The starting design is a nanobody that lies across a helical face of its target, a putative ModE-family transcriptional regulator from Pseudomonadota, touching it with all three CDRs and part of the framework.

Target sequence: MMNDPRISLRLHFESGLTFGRGKADLLQAIDEEGSISAAGRRMGMSYRRAWSLVEEMNLHFATPLVDSSRGGAKGGGAQLTERGRQALSDYRALEALLRDQGAGLLARLRGSQRSASS

Starting nanobody: QVQLQESGGGLVQAGGSLRLSCAVSGIISNKYLSYWYRQAPGKQRELVAIIISKDITYYADSAKGRFTISRDNTKNTVYLQMDNLKPEDTAVYYCNAQTKSTSYWGQGTQVTVSS

Modelled complex:
């Protein structure tokens, strides 16, 4: 009756970027909140950390994933670019495929675990 | 506690349309991702569509251009609008809600497309 193992999907690009659930969740929060600071608050991370993750992603993709106002570091909110939307949707689709296509393997791995002693 | 109730399936002629609904209870509307899957007799279940946010979606190739996933957060309900239906779309359609820790499934709704 217990849960299958949770999958933690992290992509490692040749550029050195890693892209996992944390970055995907941040992109989604930015899309839904319309600002990096609100997204950070929703995720329980500092503004500095949220902004650092956005900068990292924008540096490593050919075009930015997040567009914050062209009026400088301050100004308006933030939104995903088309590249950002595509990256997020691709990541979520990969997560779904792994969970669905791998369900039998996950169940077999779960079934081979030693019974919980506590 | 968490319940997903699908509705809207039925029999339709090829070229027709159906709108599936999935009412979600027991989860806060902004804390889960929503999916539609389908399973035809004798085939493996396949992903049809994902709604990540109001403007960010994913569609399998078989659904692109014909199906539209959407979500009404005030009703905590996910929809799949299916247009230009074909006999090969005949399947049981399942909604799925994925939180950070747990996946929840509805019981499925039958869609049958006659030629």

Numbering runs sequentially along each chain and follows no antibody scheme. In the binder's CDR2, Ile52 sits among target Gln28, Leu88, Ser89 and Arg92, Ser53 and Ile56 meet target Asp31, and Ile50 and Tyr58 share target Ala93. From CDR1, Leu33 rests on target Arg92 and Tyr35 on target Ala96. Gln98 of CDR3 hydrogen-bonds to target Arg99, while framework Tyr37 and Arg45 engage target Asp100, the arginine through a salt bridge.

Every verdict on binding here comes from scoring interfaces in predicted structures, so neither structures nor outcomes are measured. Each step mutates the current lead, initially the starting design, and is compared with it.

The first step combines Ile50 to Asp with Ser53 to Arg. The isoleucine rests against target Ala93, and the serine hydrogen-bonds to target Asp31. Predicted affinity falls steeply, and the nanobody can no longer be placed reliably. Burying a carboxylate beside an alanine methyl is probably costly, and arginine may be too long for the serine's spot, but the two effects cannot be separated.

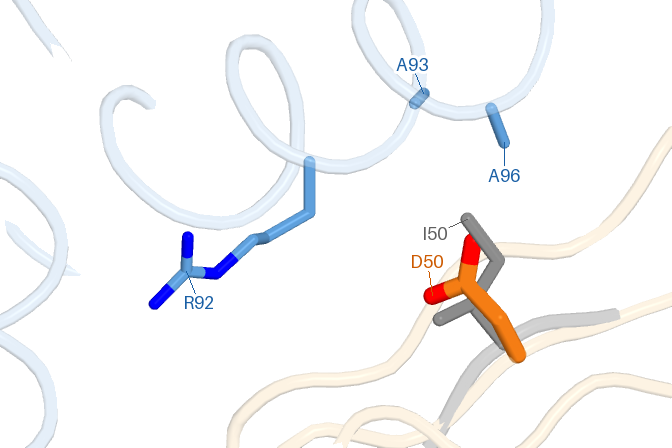
Ile50 to Asp, overlaid on the earlier pose, with the old side chain gray, the new one orange, and target Arg92, Ala93 and Ala96 blue. Here and below, any dashes link polar atoms that lie close in one sampled model; the text goes by what most predictions agree on, which may be fewer bonds.

Next comes Tyr58 to Leu, replacing the ring that covers target Ala93. The result is a large predicted loss, with no dependable model of the complex. Leucine is hydrophobic too, so what goes missing may be the ring's reach and flat surface.

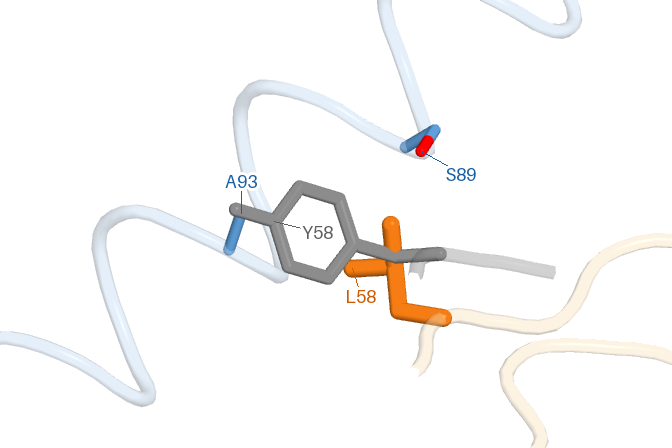
Tyr58 to Leu, beside target Ser89 and Ala93.

Tyr35 to Trp enlarges the CDR1 aromatic that leans on target Ala96. Predicted affinity is lower. The binding geometry is uncertain, though an indole could plausibly crowd a space that accommodates tyrosine, and it also gives up the hydroxyl.

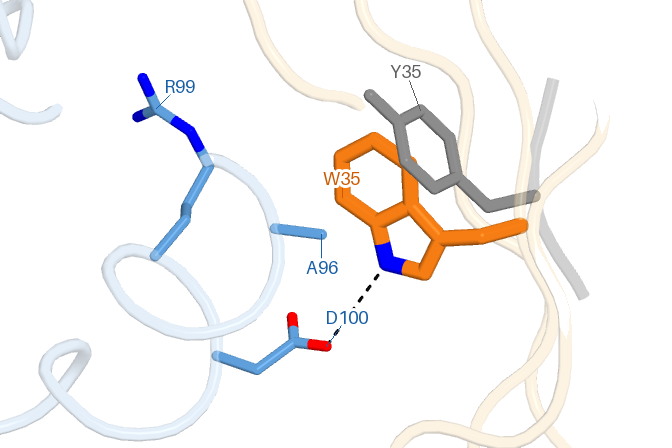
Tyr35 to Trp, with target Ala96, Arg99 and Asp100.

The following step pairs Leu33 to Phe with Ser103 to Pro. The leucine lies against target Arg92, while the serine, in CDR3, only grazes target Arg99. Together they give a much lower predicted affinity and an unsettled pose. Added bulk in CDR1 or a proline constraint on the CDR3 backbone could each be responsible.

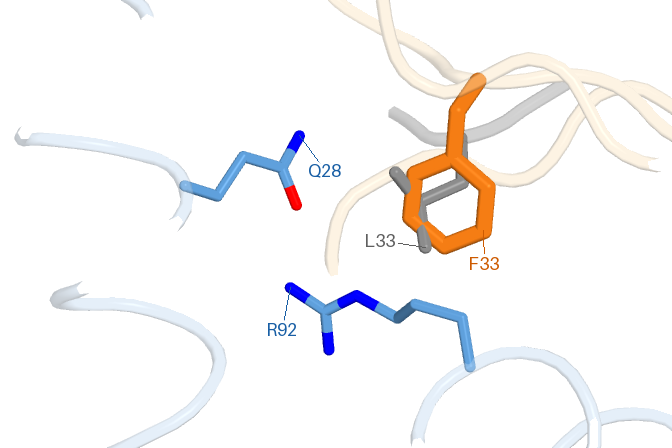
Leu33 to Phe, near target Gln28 and Arg92.

Leu33 to Pro and Ile50 to Val shorten the side chains that touch target Arg92 and Ala93, respectively. Predicted affinity falls a long way, leaving no trustworthy contacts to inspect. Both mutations likely withdraw nonpolar surface from the helix, and proline also removes a backbone hydrogen-bond donor, but neither can be blamed alone.

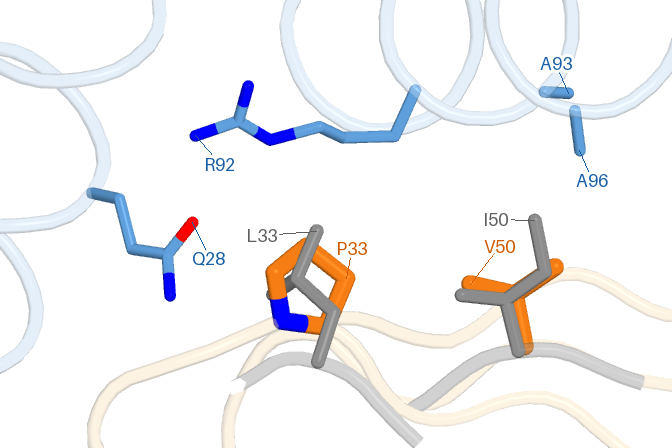
Leu33 to Pro and Ile50 to Val, with target Gln28, Arg92, Ala93 and Ala96.

Leu33 to Phe is then tried by itself, again altering the contact with target Arg92. This is a predicted loss, and the placement is doubtful. A rigid ring apparently fits less well than leucine. The loss is milder than with Ser103 to Pro alongside, which suggests that the proline carries a cost of its own.

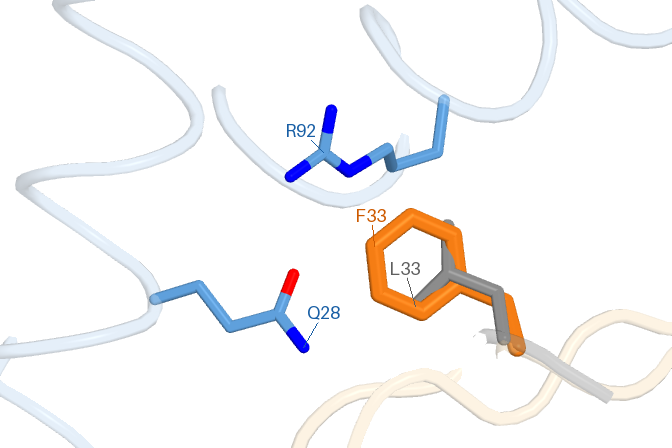
Leu33 to Phe as a single mutation, beside target Gln28 and Arg92.

Tyr58 to Met puts a flexible chain where the ring meets target Ala93. Predicted affinity is far lower, and no convincing pose emerges. Taken with the leucine result, this hints that a nonaromatic side chain cannot supply the broad face that tyrosine offers here.

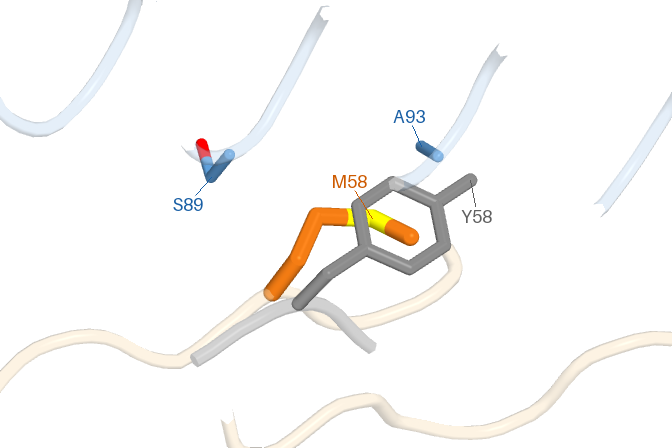
Tyr58 to Met, with target Ser89 and Ala93.

Ile52 to Thr changes the residue nestled among target Gln28, Leu88, Ser89 and Arg92, whose backbone also hydrogen-bonds to that glutamine. A large predicted loss follows, with the complex poorly defined. Threonine keeps the branched shape but is smaller and more polar, so it probably fills this niche badly.

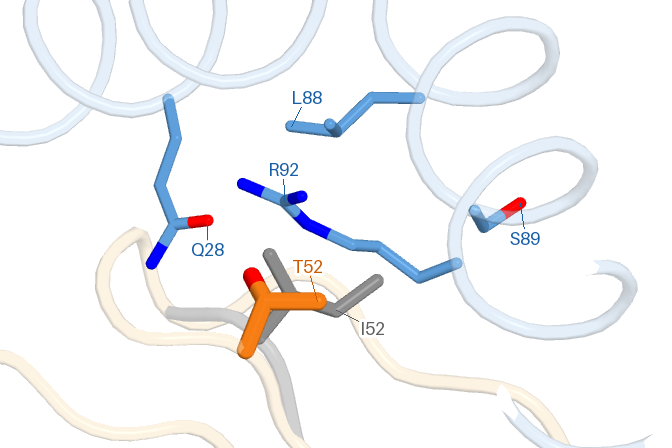
Ile52 to Thr, overlaid on the earlier pose, among target Gln28, Leu88, Ser89 and Arg92.

Further along CDR2, Ile56 to Tyr replaces a side chain in contact with target Asp31 and Arg85. Predicted affinity falls sharply. Without a reliable structure the reason is a guess, but the ring may be too large to fit between those residues.

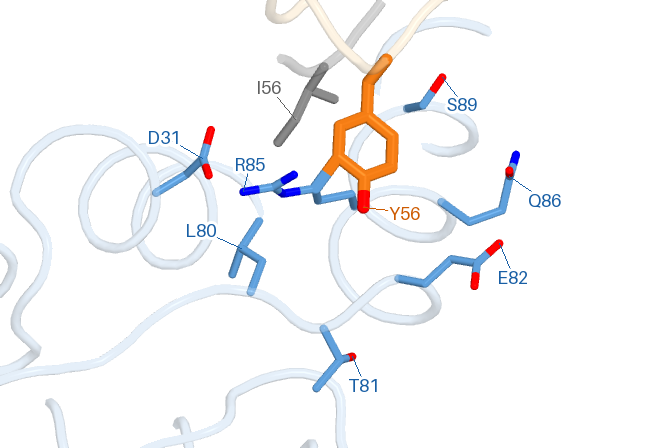
Ile56 to Tyr, with target residues including Asp31, Leu80, Arg85 and Ser89.

Ile56 to Thr acts on the same contacts with target Asp31 and Arg85. Predicted affinity rises sharply, and this variant becomes the current lead. Thr56 hydrogen-bonds to target Asp31 while fitting against target Arg85 and Leu88. The likely advantage is that a carboxylate previously facing hydrocarbon now has a hydroxyl partner, with a methyl group still available for packing. Binder Asp55 also comes against target Arg85 and close to target Asp31, a potentially repulsive pairing of like charges.

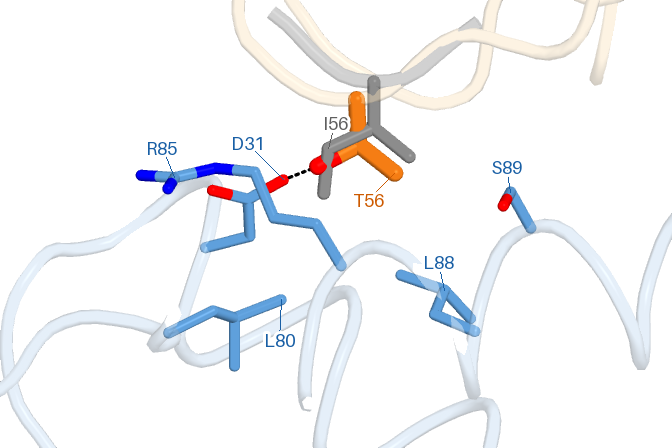
Ile56 to Thr, with target Asp31, Leu80, Arg85, Leu88 and Ser89.

With Thr56 in place, the next step is Tyr58 to Trp, at the ring over target Ala93. It brings a predicted gain and is carried forward. Trp58 spans target Ser89 as well as Ala93, consistent with a wide aromatic face suiting the small side chains on this stretch of helix. Elsewhere, framework Leu47 now reaches target Ala93 and Leu97, and binder Asp55 leaves both target Asp31 and Arg85. These shifts may contribute too.

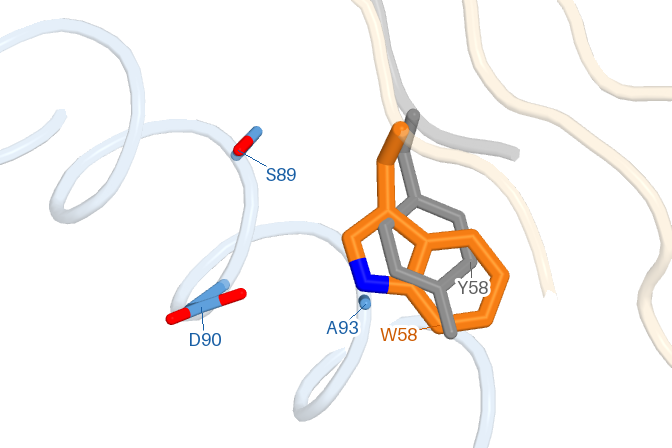
Tyr58 to Trp, beside target Ser89, Asp90 and Ala93.

Ile50 to Thr alters a residue that, in the current lead, touches both target Arg92 and Ala93. Predicted affinity comes out lower. Thr50 makes no consistent contact with the target, so the shorter, more polar side chain seems to surrender packing without finding a hydrogen bond across the interface in return.

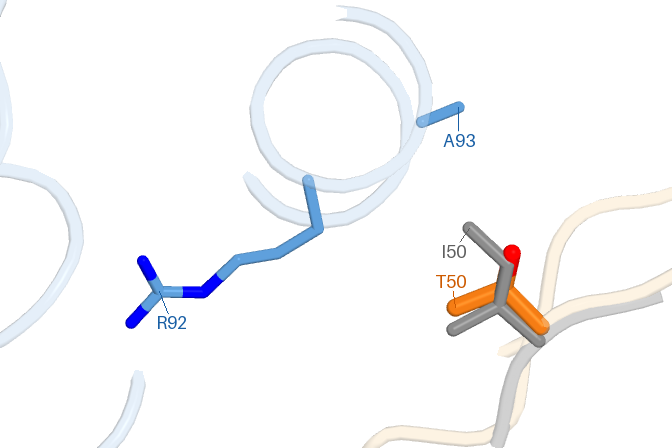
Ile50 to Thr, with target Arg92 and Ala93.

Thr56 to Trp exchanges the residue that bonds to target Asp31 and sits against target Arg85 and Leu88. The predicted loss is large, and the nanobody has no well-defined position. As with tyrosine at this site, bulk is the likely problem, compounded here by removal of the threonine hydroxyl.

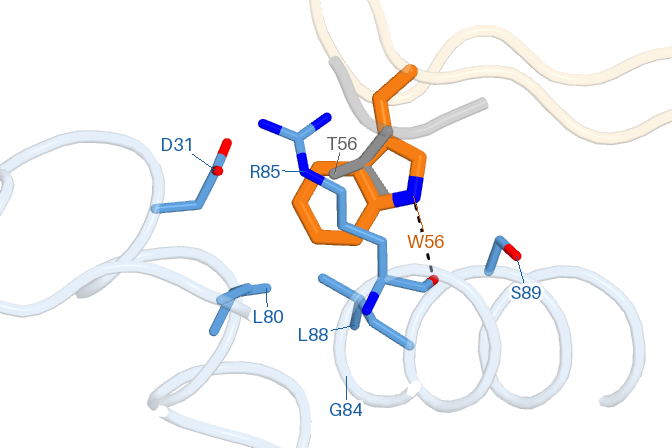
Thr56 to Trp, with target residues including Asp31, Leu80, Arg85 and Leu88.

Ile52 to Ser returns to the niche formed by target Gln28, Leu88, Ser89 and Arg92. Here predicted affinity is much lower, and the model is too uncertain to show new contacts. Serine and threonine thus agree in suggesting that this site needs isoleucine's nonpolar volume.

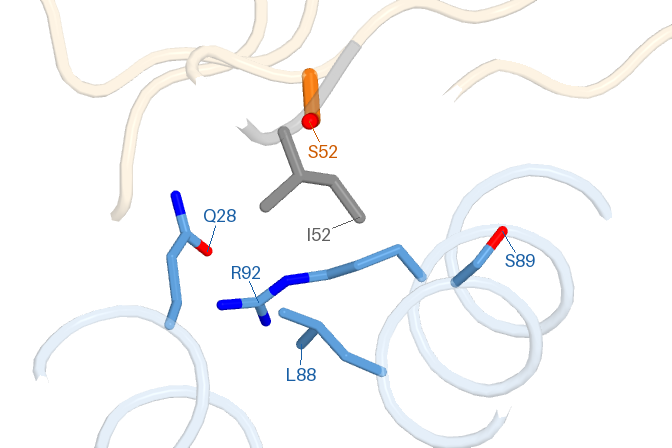
Ile52 to Ser, among target Gln28, Leu88, Ser89 and Arg92.

Ile50 to Glu is then combined with Trp58 to Phe. The isoleucine contacts target Arg92 and Ala93, and the tryptophan covers target Ser89 and Ala93. Predicted affinity falls heavily, with no credible pose. Glutamate might in principle pair with the arginine, but burying its charge could cost more, and the smaller ring offers less surface. Their shares of the loss are unknown.

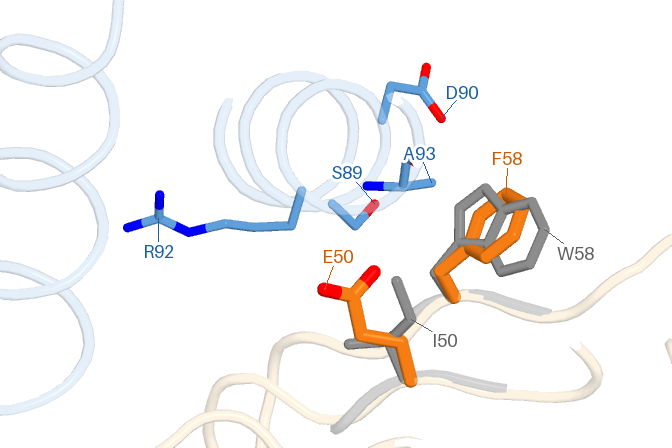
Ile50 to Glu and Trp58 to Phe, overlaid on the earlier pose, with target Ser89, Asp90, Arg92 and Ala93.

Leu33 to Phe comes up again, now alongside Thr56 and Trp58, with the leucine still resting on target Arg92. The outcome is a large predicted loss. Yet Phe33 touches both target Gln28 and Arg92, binder Lys31 gains a salt bridge to target Glu32, and binder Trp58 hydrogen-bonds to target Asp90. These contacts do not explain the result, a reminder that a busier interface need not be a better one.

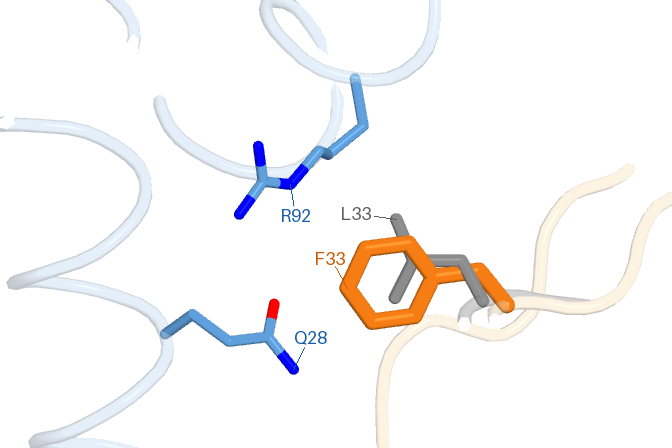
Leu33 to Phe in the Thr56 and Trp58 background, near target Gln28 and Arg92.

Another step couples Ser53 to Thr with Asp55 to Lys. The serine hydrogen-bonds to target Asp31, and the binder's aspartate only brushes target Arg85. Predicted affinity is higher, so both mutations join the current lead. Thr53 keeps the hydrogen bond and adds packing against target Gln28, Asp31 and Glu32. Lys55 lies against target Asp31, while binder Ile50 loses touch with target Arg92. The extra methyl may improve the fit, and a positive charge should suit this acidic patch even without a modelled salt bridge, but neither mutation is tested alone.

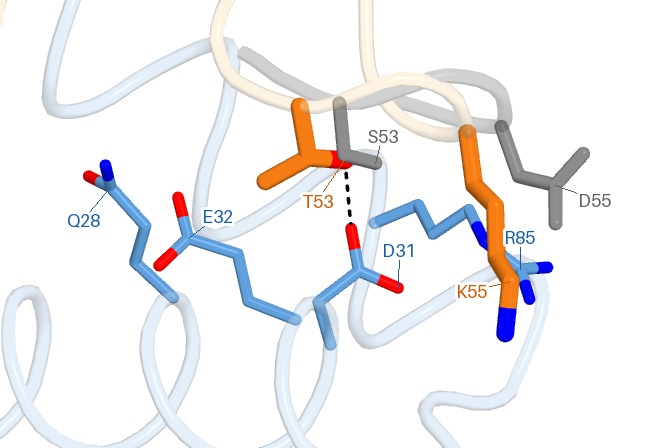
Ser53 to Thr and Asp55 to Lys, with target Gln28, Asp31, Glu32 and Arg85.

The best design overall therefore carries Ser53 to Thr, Asp55 to Lys, Ile56 to Thr and Tyr58 to Trp, all in CDR2. Its predicted affinity is far higher than the starting design's, and its interface is modelled with confidence.

Final nanobody: QVQLQESGGGLVQAGGSLRLSCAVSGIISNKYLSYWYRQAPGKQRELVAIIITKKTTWYADSAKGRFTISRDNTKNTVYLQMDNLKPEDTAVYYCNAQTKSTSYWGQGTQVTVSS

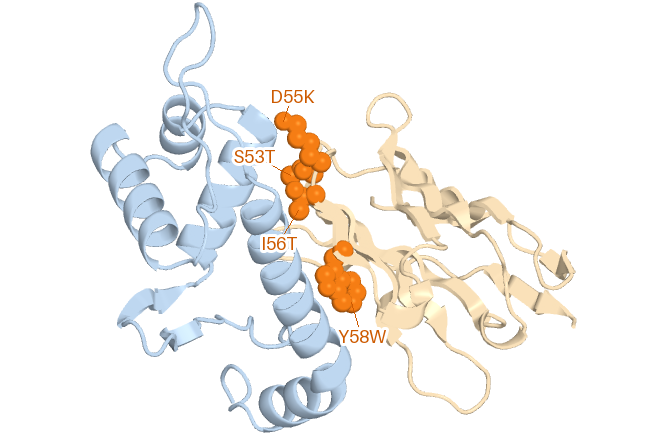
The whole final complex, with the target pale blue, the binder pale orange, and side chains that differ from the start as orange spheres.

What the predictions favor against this target is a CDR2 matched to two neighboring surfaces. Around target Asp31, they favor small hydrogen-bond donors. Threonine at binder position 56 is the clearest case, and Thr53 with Lys55 helps as a pair. Along the target helix from Leu88 to Ala93, they favor close nonpolar packing, with isoleucines at binder positions 50 and 52 and a broad aromatic at 58, where tryptophan does best of those tried.

Beyond CDR2, the predictions favor keeping binder Leu33 on target Arg92, and binder Tyr35 on target Ala96, where in the final model it also hydrogen-bonds to target Arg99. Binder Gln98 meets that same arginine, and framework Tyr37, Gln44, Arg45 and Leu47 cover target Leu97, Asp100 and Gln101 between them, though no step tests these positions. The binder changes to avoid are large rings at 56, phenylalanine at 33, tryptophan at 35, small polar residues at 50 or 52, and leucine or methionine at 58. Acidic residues at 50 and prolines at 33 or 103 also look unfavorable, although they appear only in paired mutations.